# Fitting a helical minibinder to a Microvirga DUF6152 protein

The surface covered by this 94-residue minibinder combined a greasy stretch near the target's N-terminus, a histidine-bearing loop, and a phenylalanine with arginines close by. The target is a DUF6152 family protein from Microvirga, possibly just one domain of it.

Target sequence: MKYPLFGLFFSGALLTGGIAVAHHGWGSYDAARPISITSNVQRTSWENPHVTVVVSHQNKSWDAVLAPPFRMSARGLNPDLIKPGTPVQLEGYPSTRTDTEMRAERIIVGGKTYELR

Starting binder: LVREMKMVLREMFEAFKRGEDEEAKRLMRTFRRLARRLIRILRRLRRRLRRMKRAGADPRAVERLRRFIRKLEDTLEFMQQGFEMVKKAIRRRQ

Predicted structure:
Amino acid sequence: MKYPLFGLFFSGALLTGGIAVAHHGWGSYDAARPISITSNVQRTSWENPHVTVVVSHQNKSWDAVLAPPFRMSARGLNPDLIKPGTPVQLEGYPSTRTDTEMRAERIIVGGKTYELR
Amino acid sequence: LVREMKMVLREMFEAFKRGEDEEAKRLMRTFRRLARRLIRILRRLRRRLRRMKRAGADPRAVERLRRFIRKLEDTLEFMQQGFEMVKKAIRRRQ
């Protein structure tokens, strides 16, 4: 099987005008400005295309984009490990398009570090 | 499998563009079935990778399998993103 990286998502750009660039992988996050958030999970969404959590940071609610469910599971994570109330540390990068959004490349929870990338 | 999934996703997008939402939804169900198959394949490949590591297999062979798994995972992630975009667009039209 081949891995034609751009054909599919460039066709998808016609659906939402420019969305493929803005929401395409890690390129939508500012790697020059790493962010670390230590908080308790307020809400979890275990859905495709990415698992997300909501956390409080600097008196604001942040959306943290994690890995897809299949990768979360492969790394040993499940909904119970990141349920609301769970203390977590998220390390990643802030969105270049949406304030109070970040994407995590790792999550520290239950004393264990999980690589999400 | 991946070629088939890409084709289904493309057909979903085309059906959506034509306003054929029921056909697009049928193709969505097909895509979900194919995605579950790919996930099962990935689980088997990861088990094989673990077995090779435990057995002390040639590090180059271990790395080749690790990279192949990573390519499949990245491809699945891209296809799921495209799937969710079409799903969202259909919902907004309704």

Nothing here was measured: every structure and every outcome is a prediction.

At the start, binder helix 3 made most of the contacts, running past the target's Arg71 and Phe70 to its Asn48, Pro49 and His50. Helix 2 also touched the target's Phe70 and Ala74, and helix 1 its Leu15. Each variant was built from and compared with the parent, meaning the best design up to that point. All mutations are in the binder.

## Helix 3 opposite the target's Arg71 and Arg75

R3Y+R70D+E73N ranked far lower than the starting design. Binder Arg3, in helix 1, had no lasting contact. In helix 3, Arg70 had sat near the like charges of the target's Arg71 and Arg75, and Glu73 had rested against its Phe70. Aspartate at 70 looks complementary on paper, but E73N removed a negative charge nearby. The variant had no reliable pose, so the cause stayed unclear.

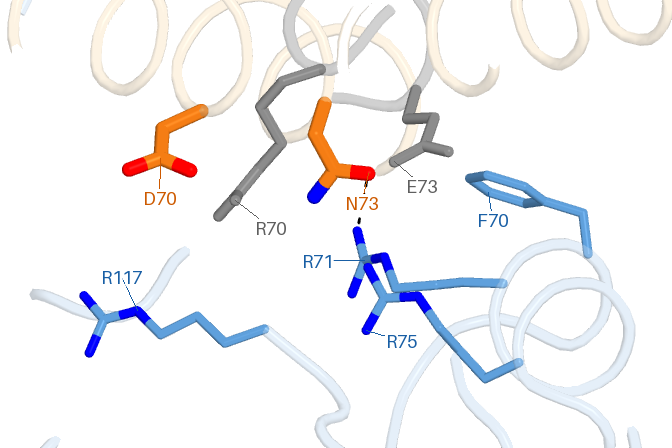
R70D and E73N near the target's Phe70, Arg71, Arg75 and Arg117, with old side chains in gray, new ones in orange and target residues in blue. Only one of the repeated predictions is pictured each time, with dashes for its possible hydrogen bonds; the text follows the consensus of the predictions, so the two can differ.

R3V+E73L+E84T also came out far lower, with no trustworthy placement. Binder Glu84, further along helix 3, had lain against the target's Asn48 and Pro49, and threonine has less reach. Losing Glu73 beside a basic patch is a plausible common cause for this result and the previous one, though neither isolated it.

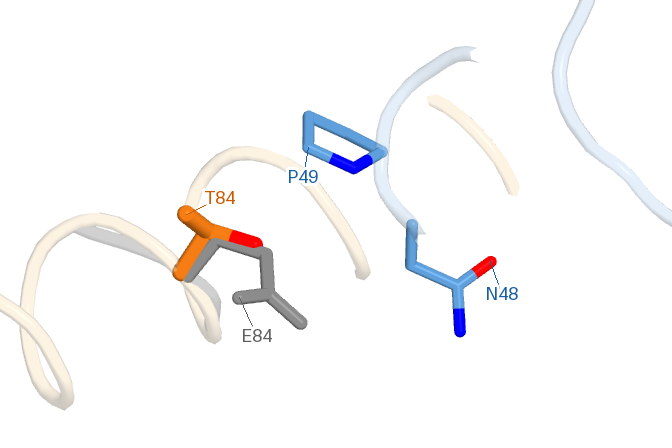
E84T by the target's Asn48 and Pro49, with the variant overlaid on the parent's pose.

R70L alone ranked higher and became the parent. The new leucine only grazed the target's Arg75, so the benefit probably came from removing a positive charge that faced Arg71 and Arg75. The binder shifted, its Glu73 formed salt bridges with those arginines, and its Gln80 came against the target's Phe70. Relieving one repulsion apparently let neighboring residues do more.

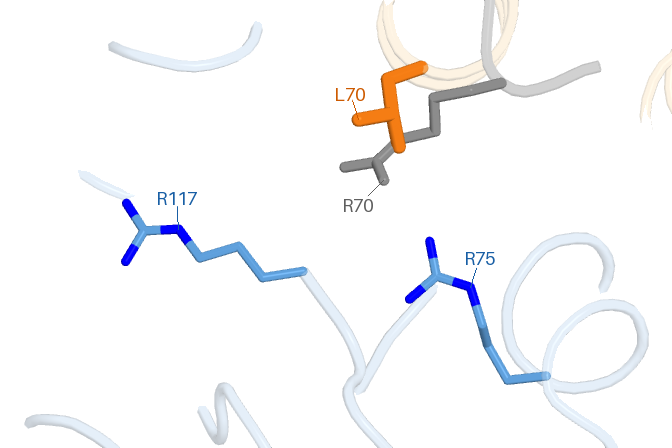
R70L with the target's Arg75 and Arg117.

## Helix 1 and the rim at the target's Asn48 and Pro49

K6V left the ranking about where it was and was not kept. Binder Lys6, in helix 1, had no consistent partner, whereas valine met the target's Leu5 in a shifted pose. That added hydrophobic contact brought no evident benefit.

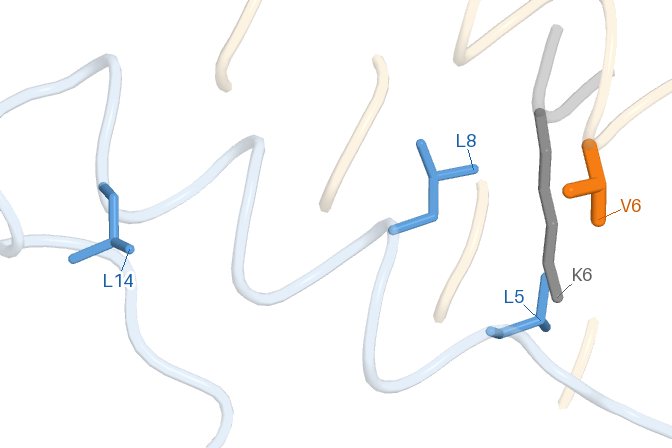
K6V beside the target's Leu5, Leu8 and Leu14.

With E84M, the design ranked lower. Methionine lay against the target's Asn48 and Pro49 just as binder Glu84 had, although the pose moved. A long, greasy side chain may suit this partly polar rim less well, but the contacts themselves do not explain the drop.

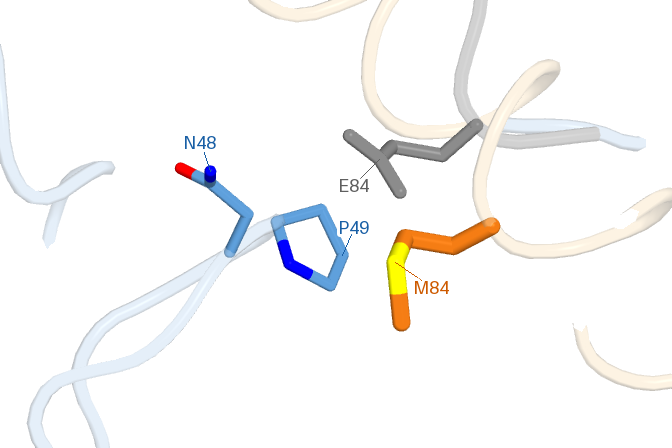
E84M against the target's Asn48 and Pro49.

K71R+Q81F+V86M, all in helix 3, fell far below the parent and could not be placed reliably. Of the original binder residues only Gln81 had a steady contact, with the target's Pro49 and His50. Phenylalanine there adds bulk and cannot form ordinary hydrogen bonds, which makes it a suspect, though the other mutations cannot be cleared.

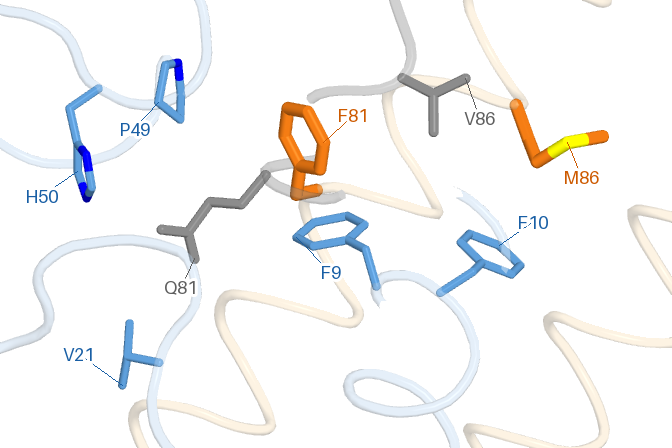
Q81F and V86M with the target's Phe9, Phe10, Val21, Pro49 and His50.

## Around the target's Phe70 and Arg71

F16E+R46Q+L76W ranked far lower, and its pose was uncertain. Binder Phe16 had no regular target contact in this parent, Arg46 in helix 2 leaned on the target's Ala74, and Leu76 in helix 3 lay against its Phe70. Tryptophan could have crowded that ring, or a charge replacing Phe16 could have unsettled the binder's own fold.

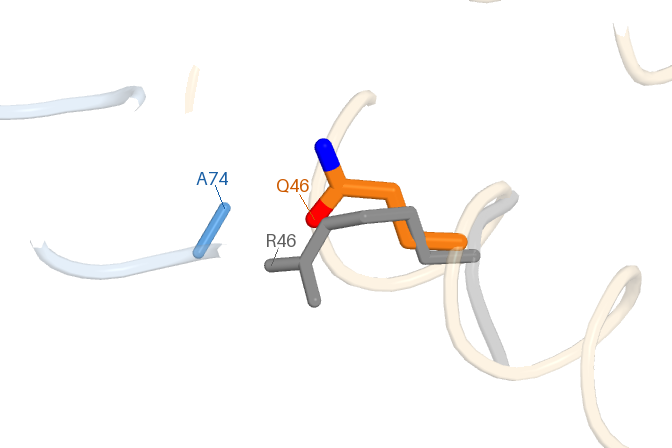
R46Q near the target's Ala74, with the variant superimposed on the parent's pose.

The single mutation D74P was enough to rank far lower. Binder Asp74 had formed a salt bridge with the target's Arg71, and the variant had no dependable pose. Proline removes the charge and also lacks the backbone NH that a helix needs. Either could have mattered, so this does not show the worth of the salt bridge alone.

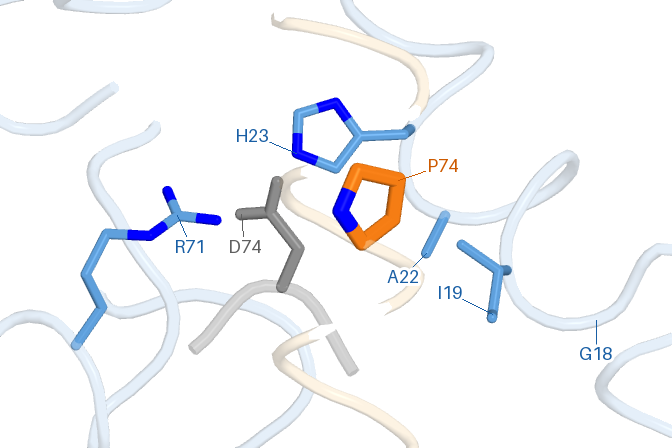
D74P with the target's Gly18, Ile19, Ala22, His23 and Arg71.

F16W+D74E+Q80Y landed far lower too, without a convincing complex. Glutamate kept the charge that binder Asp74 had offered the target's Arg71, but on a longer arm. Tyrosine put a rigid ring where Gln80 had touched the target's Phe70, and tryptophan enlarged a helix 1 residue with no steady partner. All of these added size, so crowding is one possible reading.

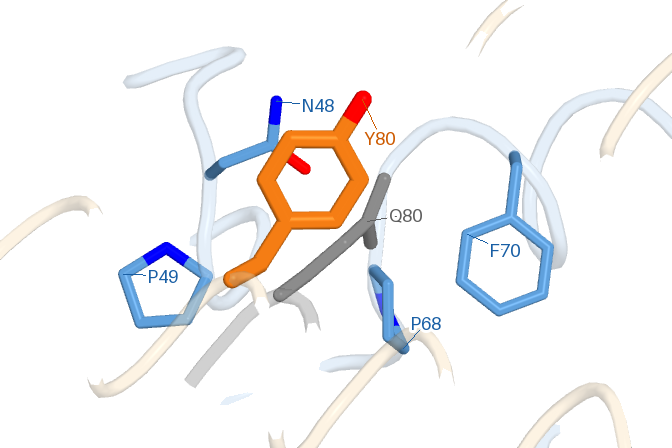
Q80Y among the target's Asn48, Pro49, Pro68 and Phe70.

For L9Y+R46Y+E73D, the ranking was again far lower and no pose was well defined. Binder Leu9 had only brushed the target's Phe10, and Arg46 had touched its Ala74. Glu73 had lain along the target's Phe70 while pairing with Arg71 and Arg75. Aspartate may be too short to do both jobs, although the new tyrosines could equally be responsible.

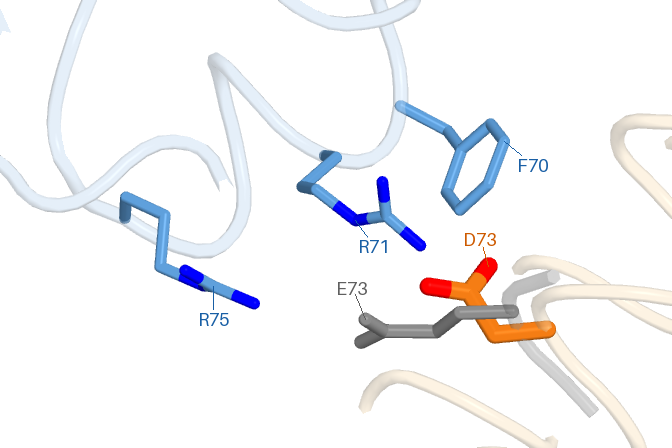
E73D by the target's Phe70, Arg71 and Arg75, with the variant laid over the parent's pose.

## The face toward the target's N-terminal stretch

I39Q+F78I+E84N ranked far lower, leaving no credible pose to inspect. Binder Ile39, in helix 2, had helped cover the target's Phe70, Phe78 in helix 3 had touched its Leu14, and Glu84 had met Asn48 and Pro49. A polar glutamine is a poor chemical match for the Phe70 ring, but it was not tested separately.

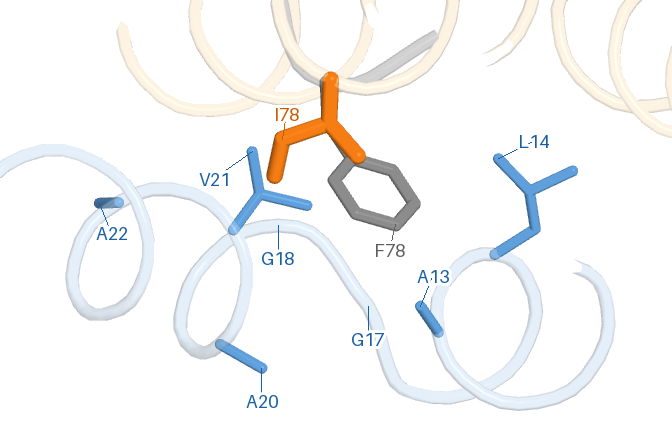
F78I near the target's Ala13, Leu14 and Val21, with the variant overlaid on the parent's pose.

F16Y+F78G+G82H ranked about level with the parent and was set aside. Glycine gave up the contact between binder Phe78 and the target's Leu14, the pose moved, and positions 16 and 82 had no stable partner before or after. The ring at 78 thus looked dispensable, unless the other mutations compensated.

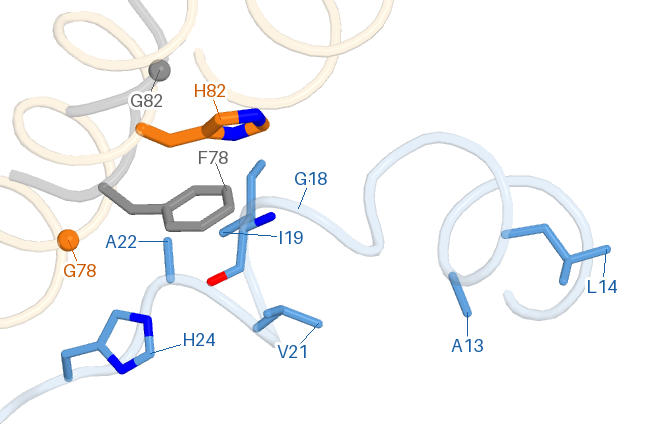
F78G and G82H with the target's Leu14, Ile19, Val21 and His24.

F13L+E84V+M85A made no real difference to the ranking, so the parent stayed. In helix 1, binder Phe13 had skimmed the target's Leu8 and Ser11, while leucine settled on its Ala13 as the pose shifted. Alanine lost the contact of binder Met85 with the target's Phe10. Valine at 84 still met Asn48 and Pro49, so a charge there was not essential in this combination.

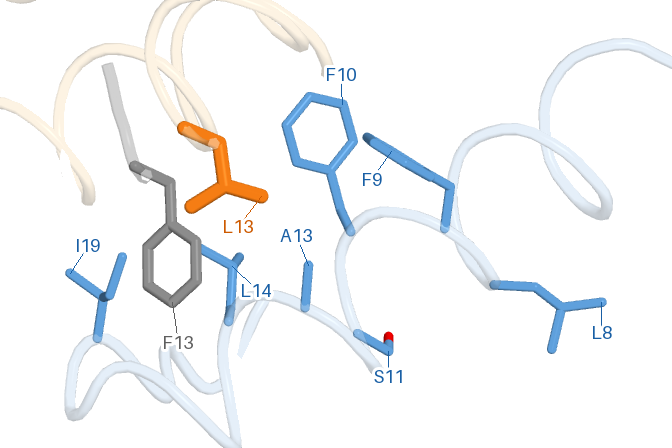
F13L with the target's Leu8, Ser11, Ala13 and their neighbors.

## Helix 3 across the target's Pro49, His50 and Phe70

L9V+Q80M+Q81E ranked higher and took over as parent, in a shifted pose. Valine dropped the faint contact of binder Leu9 with the target's Phe10. Methionine at 80 kept glutamine's contact with the target's Phe70 while offering a more hydrophobic surface. Glutamate at 81 stayed against Pro49 and His50 and added a hydrogen bond to His50, for which a carboxylate is a good acceptor. Both helix 3 mutations make chemical sense, but the gain belongs to the set.

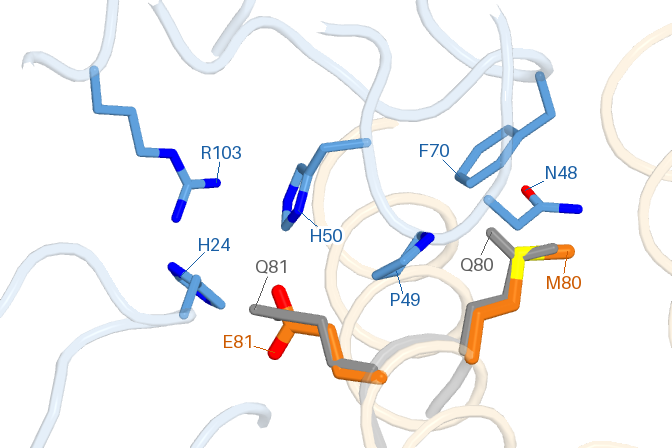
Q80M and Q81E near the target's Pro49, His50 and Phe70, with the parent laid onto the variant's pose.

M80A sent the design far lower. Alanine no longer reached the target's Phe70 and made only a glancing contact with Pro49. The binder moved, its Glu77 came off Phe70, and its Glu81 lost the hydrogen bond to His50. New contacts, from binder Glu77 to the target's His50 and from Met85 to Val21, did not make up for this. A sizeable side chain at 80 seems to hold the neighboring interactions in place.

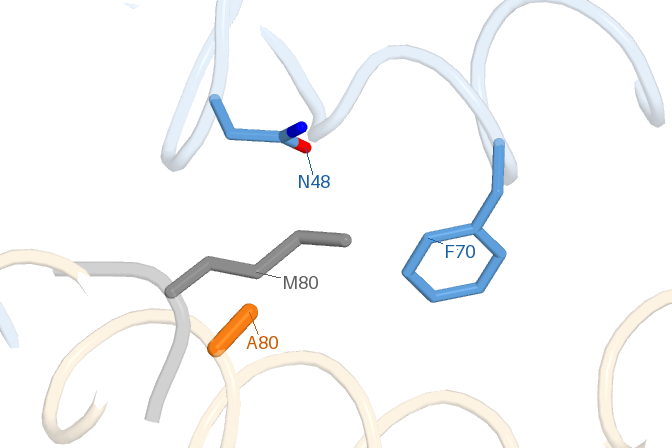
M80A with the target's Asn48 and Phe70.

T75I+M80I+M85A ranked higher, and all three mutations were carried forward. Where methionine at 80 had touched the target's Phe70, branched isoleucine also met Asn48 and Pro49, suggesting a better fit between them. Binder Thr75 had no regular partner, but isoleucine there reached the target's Tyr3. Met85 had no steady contact in this parent, and its alanine replacement lightly touched the target's Ile19. The pose shifted, bringing binder Phe78 onto the target's Phe9. The individual contributions remain unknown.

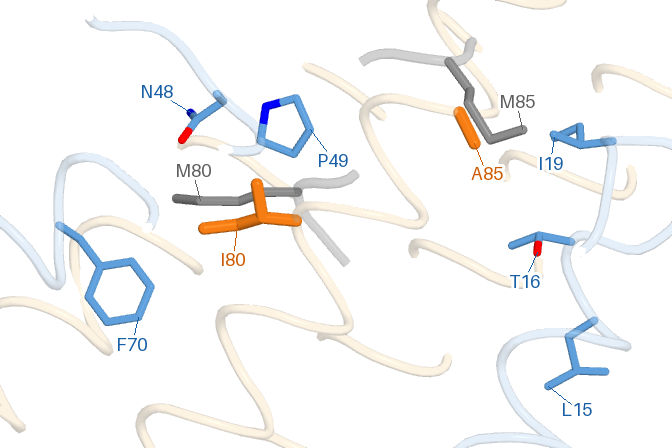
M80I and M85A with the target's Ile19, Asn48, Pro49 and Phe70.

E77D, a conservative swap, ranked lower. Binder Glu77 had hydrogen-bonded to the target's His50, rested on Pro68 and Phe70, and formed salt bridges with Arg71 and Arg103. Aspartate kept only Pro68 and Arg71. Elsewhere, binder Glu73 gained a backbone hydrogen bond with the target's Arg71 and Ala85 met Val21, while Phe78 left Phe9. With the charge unchanged, lost reach is the likely explanation.

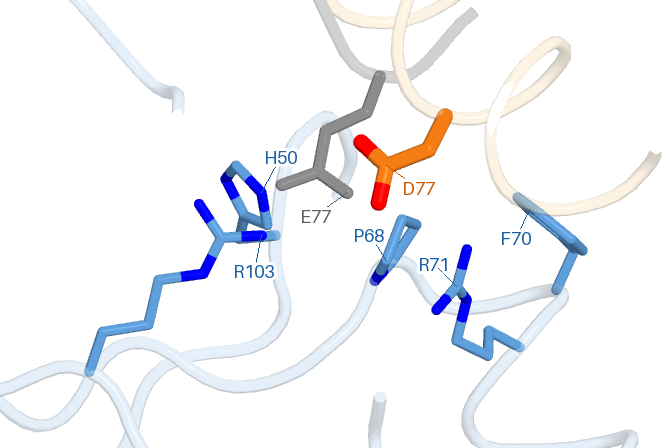
E77D among the target's His50, Pro68, Phe70, Arg71 and Arg103.

## The edge at the target's Tyr3 and Phe9

R3H+L42Q+I75Y came in lower than the parent. Binder position 3 stayed without a steady partner, and in helix 2 the light touch of Leu42 on the target's Phe70 became a light touch of glutamine on Ala74. Tyrosine at 75 lost isoleucine's contact with the target's Tyr3. In the altered pose, binder Arg10 replaced Phe78 against the target's Phe9. Poorer hydrophobic packing at 42 or 75 could account for the result.

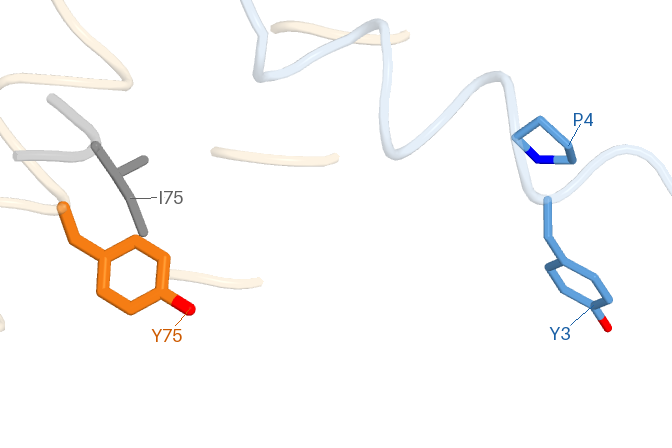
I75Y beside the target's Tyr3 and Pro4.

V2K+K6A+F78A ranked about the same as the parent and was not adopted. Binder positions 2 and 6 had no persistent contact either way. Alanine at 78 traded the ring's contact with the target's Phe9 for slight ones with Phe10 and Leu14 as the binder moved. Like the earlier variant with glycine there, this suggests that Phe78 contributed little.

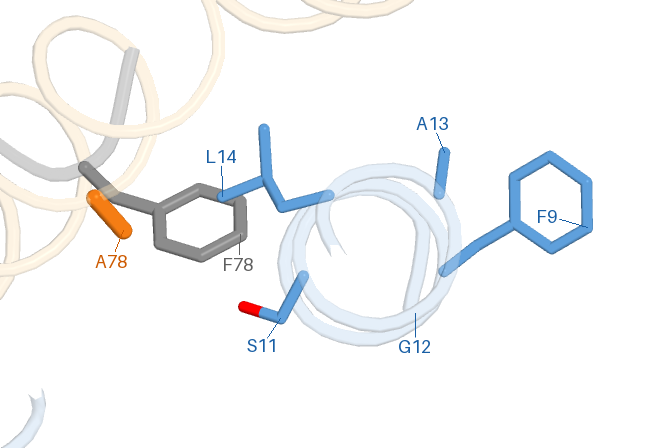
F78A near the target's Phe9, Ala13 and Leu14.

## What this surface asks of a binder

The best design carried L9V+R70L+T75I+Q80I+Q81E+M85A. It ranked far higher than the starting binder, and its interface was predicted with confidence.

Final binder: LVREMKMVVREMFEAFKRGEDEEAKRLMRTFRRLARRLIRILRRLRRRLRRMKRAGADPRAVERLRRFILKLEDILEFMIEGFEAVKKAIRRRQ

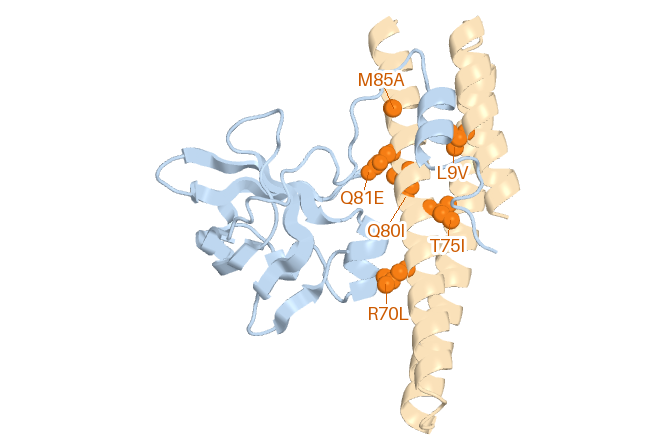
The whole final complex, with the target in pale blue, the binder in pale orange and side chains that differ from the start as orange spheres.

The predictions favor an interface carried by helix 3, with hydrophobic cover for the target's Phe70. Binder Ile39, Leu76 and Ile80 supplied that cover, and single-mutation evidence is strongest at 80, which called for more bulk than alanine.

Around that center, they favor acids with enough reach. Binder position 77 preferred glutamate, which spanned the target's His50, Arg71 and Arg103. Glu73 paired with the target's Arg71 and Arg75, Asp74 with Arg71, and Glu81 hydrogen-bonded to His50, though these roles were less cleanly tested. At binder position 70, neutral leucine was favored over arginine, and at 84, glutamate over methionine.

Contacts with the target's N-terminal stretch varied with the pose and looked more negotiable. Binder Ile75 on the target's Tyr3 may help, while Phe78 appeared replaceable by small residues. The predictions argue for avoiding a positive charge at binder position 70, proline within helix 3, and shortened side chains at 77 or 80. Large aromatics at 76, 80 or 81 also deserve caution, although they were only tried alongside other mutations.